The binder covers a patch of FliT, a flagellar protein from Comamonadaceae, where a loop and the helix after it lie beside the end of another helix. Aromatic and aliphatic side chains sit here next to charged ones. The binder is a 68-residue miniprotein.

Target sequence: MEFLVAAALERYQASWDQLIDSWFDRERFRTVNAELDEIRKLAAALPQLSVDMVEVIMRHAQLLHALVRTAGSRHAAQVIALRDKHLTAINAIRGKCTRLLAASH

Starting binder: MSEETMRAMDEELDAAETDEEIDAVARRFGPGIPPNIAAVLRNSVKNARKKGEPPDVADFFETLGEIL

Computed backbone of the complex, before any changes:
């Protein structure tokens, strides 16, 4: 389970980078939403991730709003700050998955 | 915005060749479109064109509604 969450996070992070690089692409927007839903469903089996999942979902929505407001400006302060908070939340889940996998061996 | 208006917008955006032409279409329909949304629309049109796809203003606004 933990390795499936980590793999889904990797796909999700890559898709987000592509969406920001080509803002606004409707297909890429739908892809990041679908990948977030996949992570949420997989992580539901791991209660240790529940707080971090809330953080990822919150920062995902906040980053989308900021990109709409700024018309995709990657240099706007609010976009930079939210990308950092979003990445931090992703890395928190990744770190927990790594620790859980190590403990299960 | 009405279906007829969105179809007219689609036709004009499909014919536009330059950023300036795209901007002119957005300004012509612009009393109903905030400036930041018009800029996002321009980016969406350009991305669709890079893929060889038509504009789709109705889908664009539906998709934005999911964000906002």
């Amino acid at each position: 389970m933990e390795f499936l969450v980590a793999a889904a996070l990797e796909r999700y992070q890559a898709s987000w980078d592509q969406l920001i690089d080509s803002w606004f692409d409707r297909e890429r927007f739908r892809t990041v939403n679908a990948e977030l839903d996949e992570i949420r469903k997989l992580a539901a089996a791991l209660p240790q991730l529940s707080v971090d999942m809330v953080e990822v979902i919150m920062r995902h929505a906040q980053l989308l709003h900021a990109l709409v407001r700024t018309a995709g400006s990657r240099h706007a302060a609010q976009v930079i700050a939210l990308r950092d908070k979003h990445l931090t939340a992703i890395n928190a889940i990744r770190g927990k998955c790594t620790r859980l996998l190590a403990a299960s061996h | 915005m009405s279906e007829e208006t969105m179809r007219a917008m689609d036709e004009e955006l499909d014919a536009a060749e330059t950023d300036e032409e795209i901007d002119a279409v957005a300004r012509r329909f612009g009393p109903g479109i905030p400036p930041n949304i018009a800029a996002v629309l321009r980016n969406s049109v350009k991305n669709a064109r890079k893929k060889g796809e038509p504009p789709d203003v109705a889908d664009f606004f539906e998709t934005l509604g999911e964000i906002l």

Nothing here is measured: the structures are computed, and each outcome comes from comparing modelled interfaces. Each step makes one or two substitutions in the parent sequence, the best design so far. Target residues are always marked as such; all others belong to the binder.

## Step 1

Is the N36→H/L64→Q variant predicted to bind more tightly or more loosely than the parent sequence?

Result: More loosely. N36, in helix 3, only grazes target V68, R69 and A71, while L64, in helix 4, rests against target V68. The variant has no reliable placement. Making a greasy contact polar may hurt, though either substitution could be responsible.

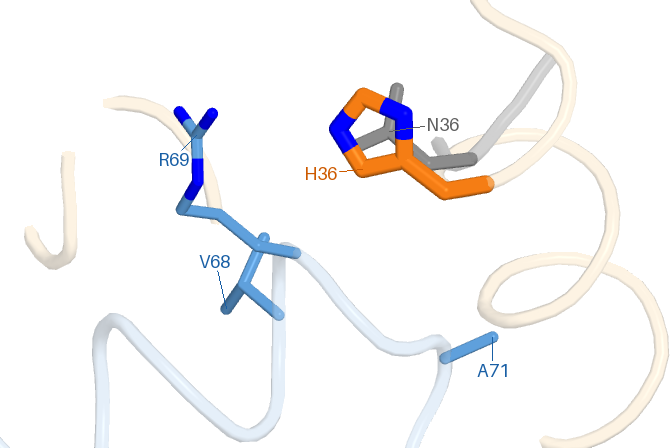
N36→H near target V68, R69 and A71, with the old side chain gray, the new one orange and target residues blue. Throughout, dashed lines are the polar contacts of just the one model drawn; the text follows the consensus of the predictions, so the two can differ.

## Step 2

Does N36→L/T63→G strengthen the predicted hold?

Result: No, it weakens it. T63, in helix 4, touches target F24, R26 and F29 and hydrogen-bonds to target R30. Glycine removes that side chain and tends to destabilize helices, which may matter more than losing N36's faint contacts. The variant's position is uncertain.

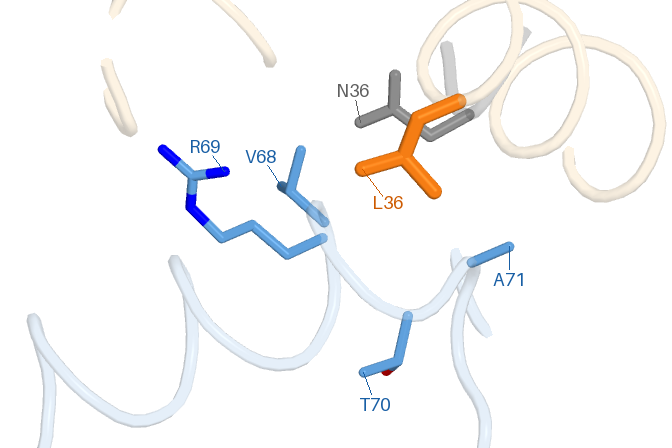
N36→L near target V68, R69 and A71.

## Step 3

Is modelled binding worse or better with D56→Y/F60→H?

Result: Worse. The backbone of loop residue D56 hydrogen-bonds to target R26, and F60, in helix 4, leans on target F24. No dependable complex emerges, perhaps because histidine is a more polar partner for that ring.

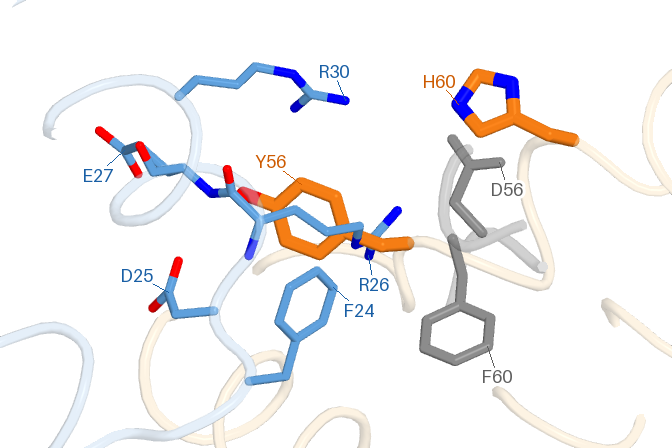
D56→Y/F60→H, overlaid on the parent pose, near target F24 and R26.

## Step 4

Is the V40→Q variant expected to hold on more tightly?

Result: Seemingly yes, by a large margin. In helix 3, valine touches target F24 and A71. Glutamine keeps both contacts, reaches target W23 and V68, and hydrogen-bonds to the former and to the latter's backbone. L64 also gains contact with target F24. A longer side chain with an amide tip apparently suits this spot, satisfying polar groups among greasy ones. This variant becomes the parent sequence.

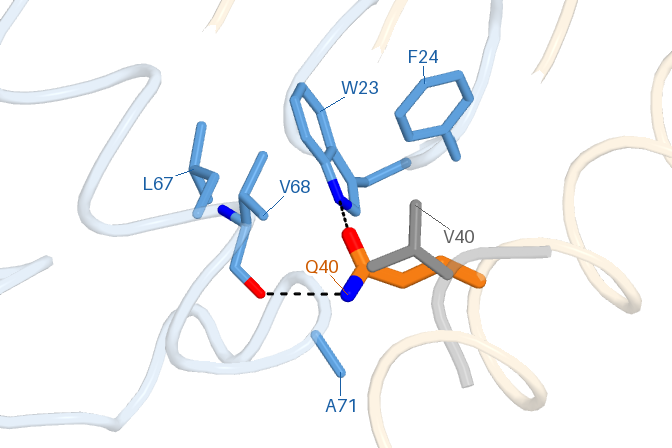
V40→Q among target W23, F24, V68 and A71.

## Step 5

Does L64→N compromise predicted binding?

Result: Yes, severely. Leucine lies against target F24 and V68, whereas the asparagine variant has no trustworthy placement. This lone substitution suggests that the position needs hydrophobic bulk, as step 1 hinted.

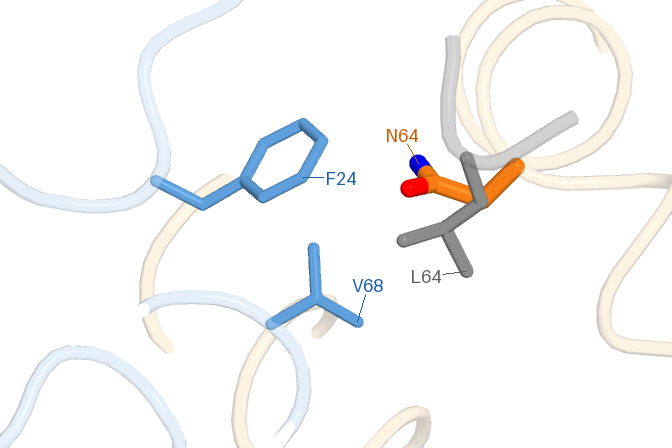
L64→N, overlaid on the parent pose, near target F24 and V68.

## Step 6

Does L64→G/E66→Y make the modelled binding tighter or looser?

Result: Much looser. Glycine strips away the same leucine, and tyrosine replaces a helix 4 glutamate that touches target F29. The docking is unresolved; losing leucine could suffice, leaving tyrosine's effect unknown.

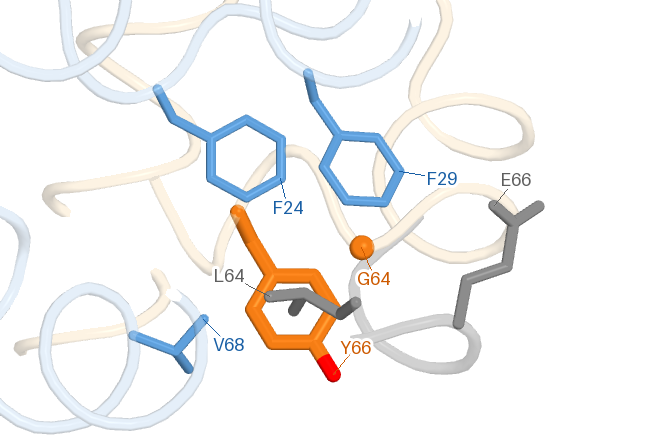
L64→G/E66→Y, overlaid on the parent pose, near target F24, F29 and V68.

## Step 7

Does E53→N/T63→Q strengthen predicted binding?

Result: Yes, it does. Loop residue E53 sits near the like-charged target E27, and neutral asparagine should ease that repulsion. Q63 retains threonine's contacts with target F24 and F29, and adds contact with target R26 and a hydrogen bond to its backbone. Elsewhere, D59 gains a salt bridge to target R30, while Q40 loses touch with target F24 and I67 loses a hydrogen bond to target H65. The substitutions cannot be credited separately, and both enter the parent sequence.

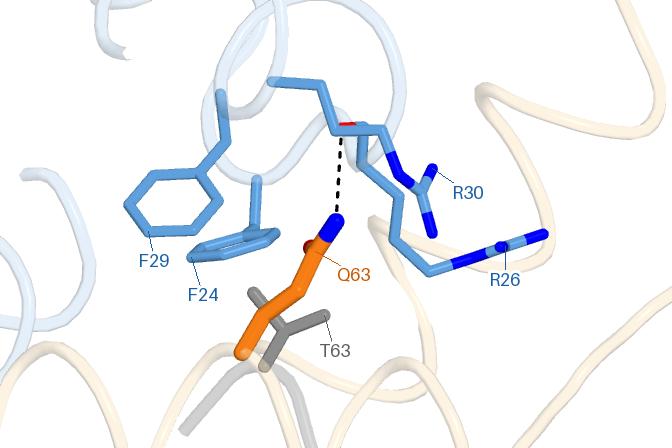
T63→Q beside target F24, R26 and F29.

## Step 8

Is predicted binding worse or better with P55→Q?

Result: Far worse, with no settled binding position. This loop proline merely brushes target R26, so contacts do not explain the loss. Its rigid ring may shape the loop leading into helix 4.

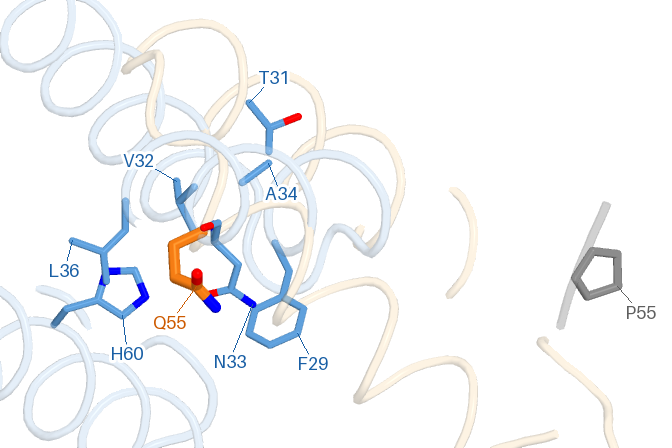
P55→Q, overlaid on the parent pose, with target F29, V32 and N33.

## Step 9

Is the N36→S/D56→A variant expected to hold on more tightly?

Result: Seemingly not; its grip loosens greatly. N36 now hydrogen-bonds to the backbone of target V68 and R69, which shorter serine may not reach. D56 hardly meets target R26, but could help organize its own loop. The variant cannot be placed reliably.

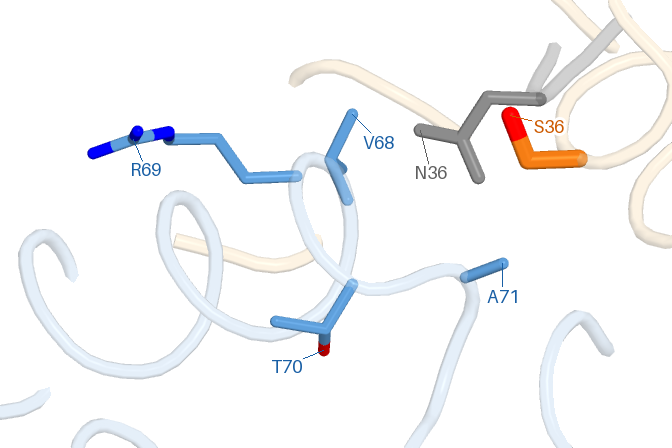
N36→S, overlaid on the parent pose, near target V68 and R69.

## Step 10

Does S44→N/N53→R compromise modelled binding?

Result: Yes, badly. Arginine turns a faint contact with target E27 into a salt bridge. In helix 3, S44 skims target F24 and R26, and asparagine skims only the former; N47 also loses contact with target D25. These changes hardly explain so large a drop, but they show that a new salt bridge guarantees nothing.

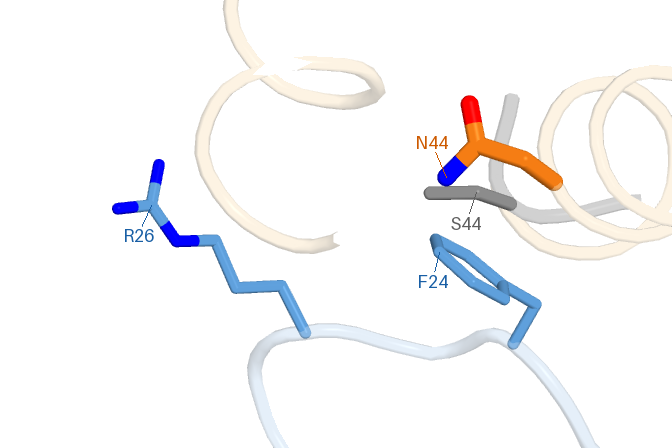
S44→N near target F24 and R26.

## Step 11

Is the N36→K/Q40→Y variant predicted to bind more tightly or more loosely?

Result: Far more loosely, and its orientation is uncertain. Both amides that hydrogen-bond to the backbone around target V68 are gone. Lysine may also be repelled by target R69, and tyrosine may be too bulky beside target W23.

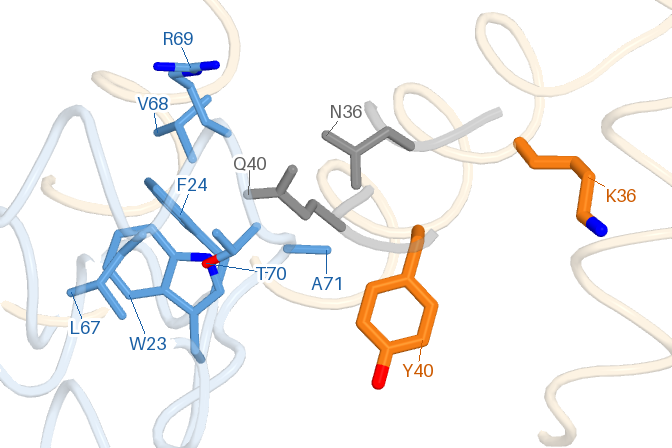
N36→K/Q40→Y, overlaid on the parent pose, near target W23, V68 and R69.

## Step 12

Does P55→K strengthen the predicted hold?

Result: No, it becomes much weaker. As with glutamine, no convincing complex forms. Two different replacements of a residue that scarcely reaches target R26 point toward a structural role for proline.

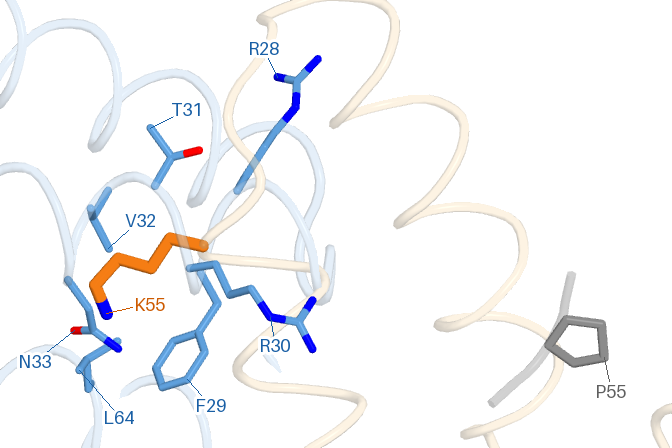
P55→K, overlaid on the parent pose, with target R28, F29 and R30.

## Step 13

Is modelled binding worse or better with S44→F/K51→R?

Result: Much worse. K51, in helix 3, forms salt bridges with target D25 and E27, close to the like-charged target R28. Arginine keeps the charge but changes its shape, while phenylalanine may crowd serine's space near target F24 and R26. Without a reliable placement, both ideas remain tentative.

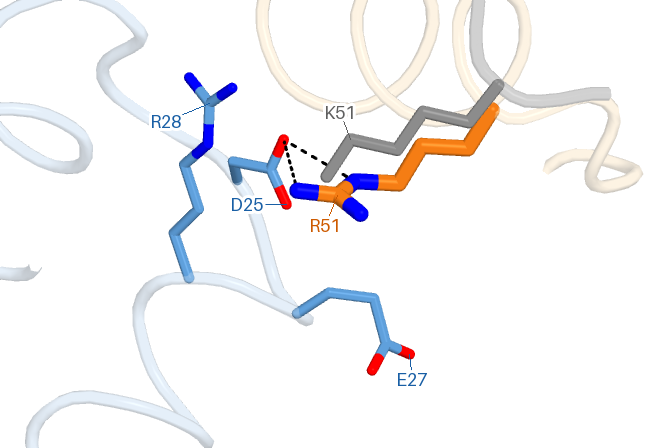
K51→R near target D25, E27 and R28.

## Step 14

Is the K51→R/Q63→F variant expected to hold on more tightly?

Result: Seemingly not; its grip is far looser. R51 keeps both salt bridges. F63 touches target F24, D25, R26 and F29 but cannot make glutamine's hydrogen bond to the target backbone. D59 loses its bridge to target R30, and N36 its bond to target R69. New contacts, including a bridge from E62 to target R26, apparently fail to compensate. Arginine features in this setback and the previous one, so it too may contribute.

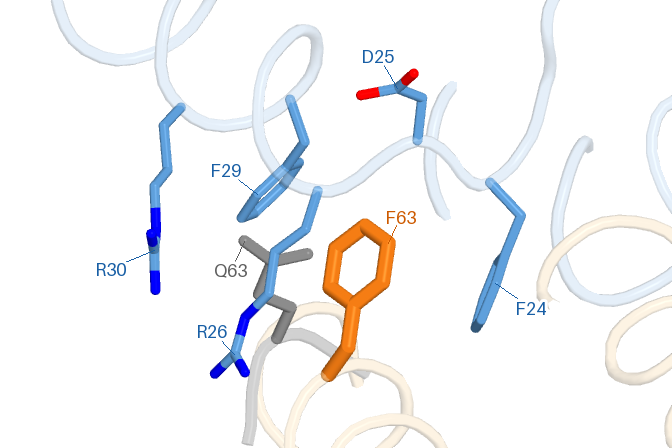
Q63→F among target F24, D25, R26 and F29.

## Step 15

Does D56→N/L68→K compromise predicted binding?

Result: Yes, heavily. The binder's terminal L68 nestles against target V68, so lysine puts a charge at a hydrophobic contact. Asparagine also removes a negative charge near target R26. Either could underlie the poorly defined docking.

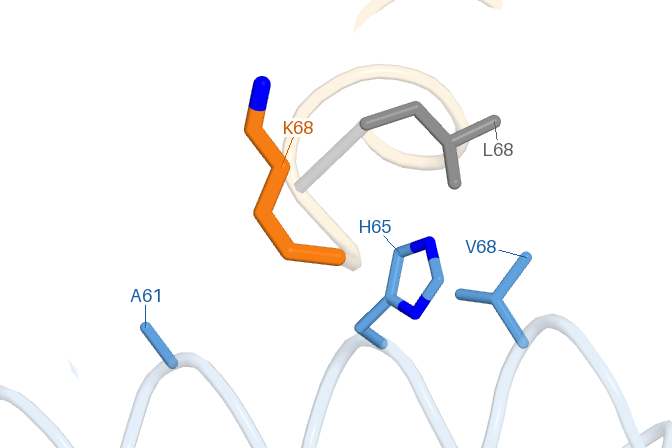
L68→K, overlaid on the parent pose, near target H65 and V68.

## Step 16

Does Q40→R/D59→V make the modelled binding tighter or looser?

Result: Far looser, with no credible placement. Valine cannot form the salt bridges that D59, in helix 4, makes with target R26 and R30. Arginine, meanwhile, brings bulk and charge to glutamine's niche between target W23 and V68.

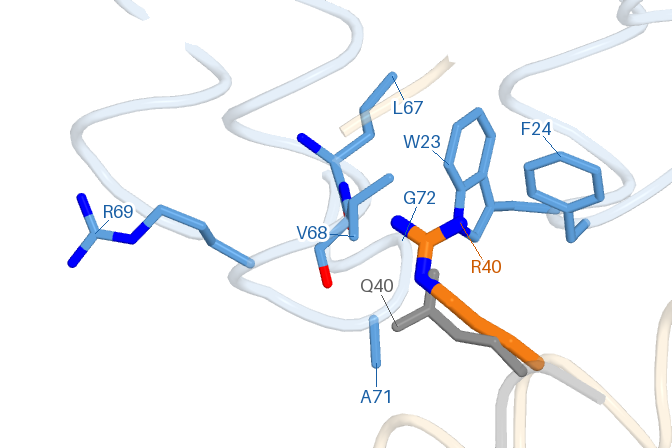
Q40→R, overlaid on the parent pose, near target W23, V68 and A71.

## Step 17

Does Q40→I/N47→L strengthen predicted binding?

Result: No, it weakens sharply. N47, in helix 3, hydrogen-bonds to the backbone of target S22 and F24. Neither hydrophobic side chain can replace the hydrogen bonds of an amide, which may be why the variant finds no clear position.

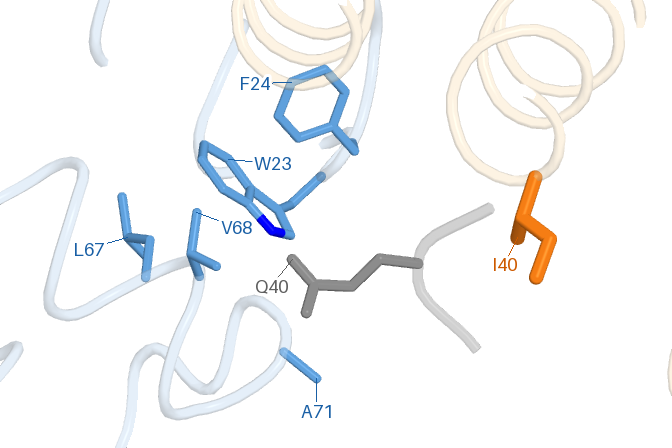
Q40→I, overlaid on the parent pose, near target W23, F24 and V68.

## Step 18

Is predicted binding worse or better with G30→V/A48→D?

Result: Far better. In helix 3, A48 only grazes target R26, whereas aspartate forms a salt bridge with it, joining D59 around that positive charge. Loop position 30 makes no lasting target contact with either residue. The bridge is the likelier cause, though valine could act through the fold. Both substitutions join the parent sequence.

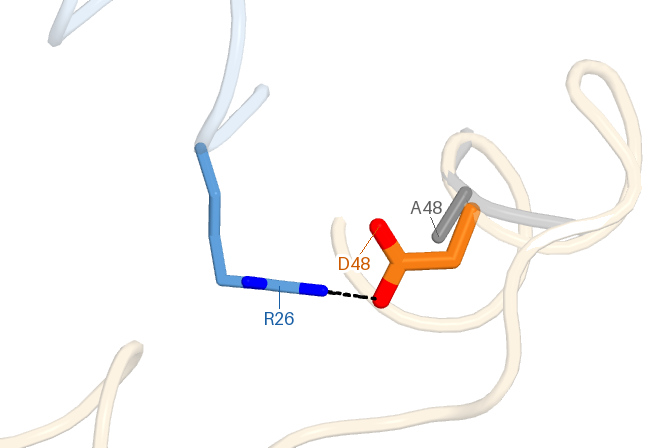
A48→D beside target R26.

## Step 19

Is the Q40→M/S44→Q variant expected to hold on more tightly?

Result: Seemingly not; its grip slackens greatly. Methionine touches target W23, F24 and V68 but lacks both of glutamine's hydrogen bonds. Q44 presses against target F24 and R26 and bonds to the latter's backbone, yet L64 and I67 lose target F24, and D59 loses its close packing with target R26. The added contacts may come at the expense of helix 4's fit.

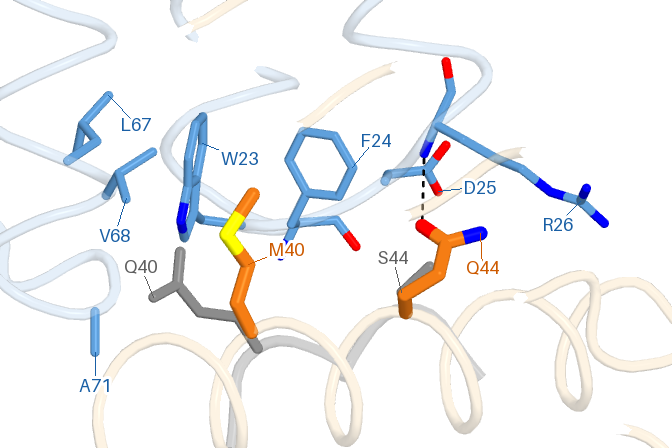
Q40→M/S44→Q near target W23, F24, R26 and V68.

## What this target wants

The best design comes from step 18. It carries G30→V/V40→Q/A48→D/E53→N/T63→Q and, with a confidently modelled interface, is predicted to bind far better than the starting binder.

Final binder: MSEETMRAMDEELDAAETDEEIDAVARRFVPGIPPNIAAQLRNSVKNDRKKGNPPDVADFFEQLGEIL

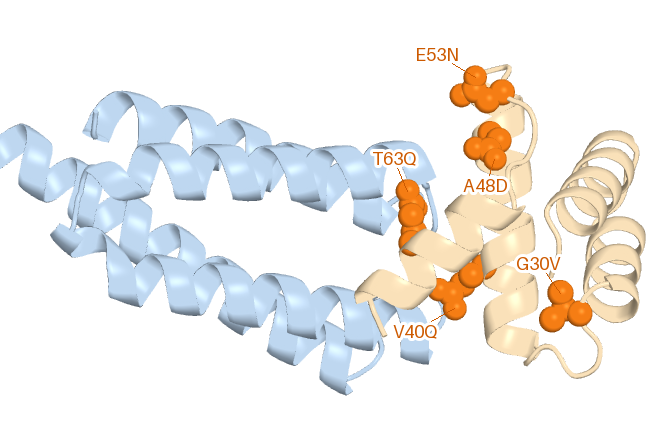
The final complex, with the target pale blue, the binder pale orange and side chains that differ from the start as orange spheres.

The predictions favor hydrophobic side chains at 60, 64, 67 and 68, which together cover target F24, F29, L64, H65 and V68. Around them they favor neutral amides that hydrogen-bond to the target backbone: N36, Q40, N43, N47 and Q63. Q40, which also bonds to target W23, has the clearest support.

Along the charged edge, they favor D48 and D59 facing target R26, with D59 also reaching target R30, and K51 facing target D25 and E27. Neutral asparagine is the preferred residue so far at 53.

They disfavor making L64 polar and replacing P55, each tested alone. More tentatively, since these substitutions came in pairs, they argue against enlarging S44, placing a charged side chain at 68, and trading the hydrogen-bonding amides for greasy or bulky side chains.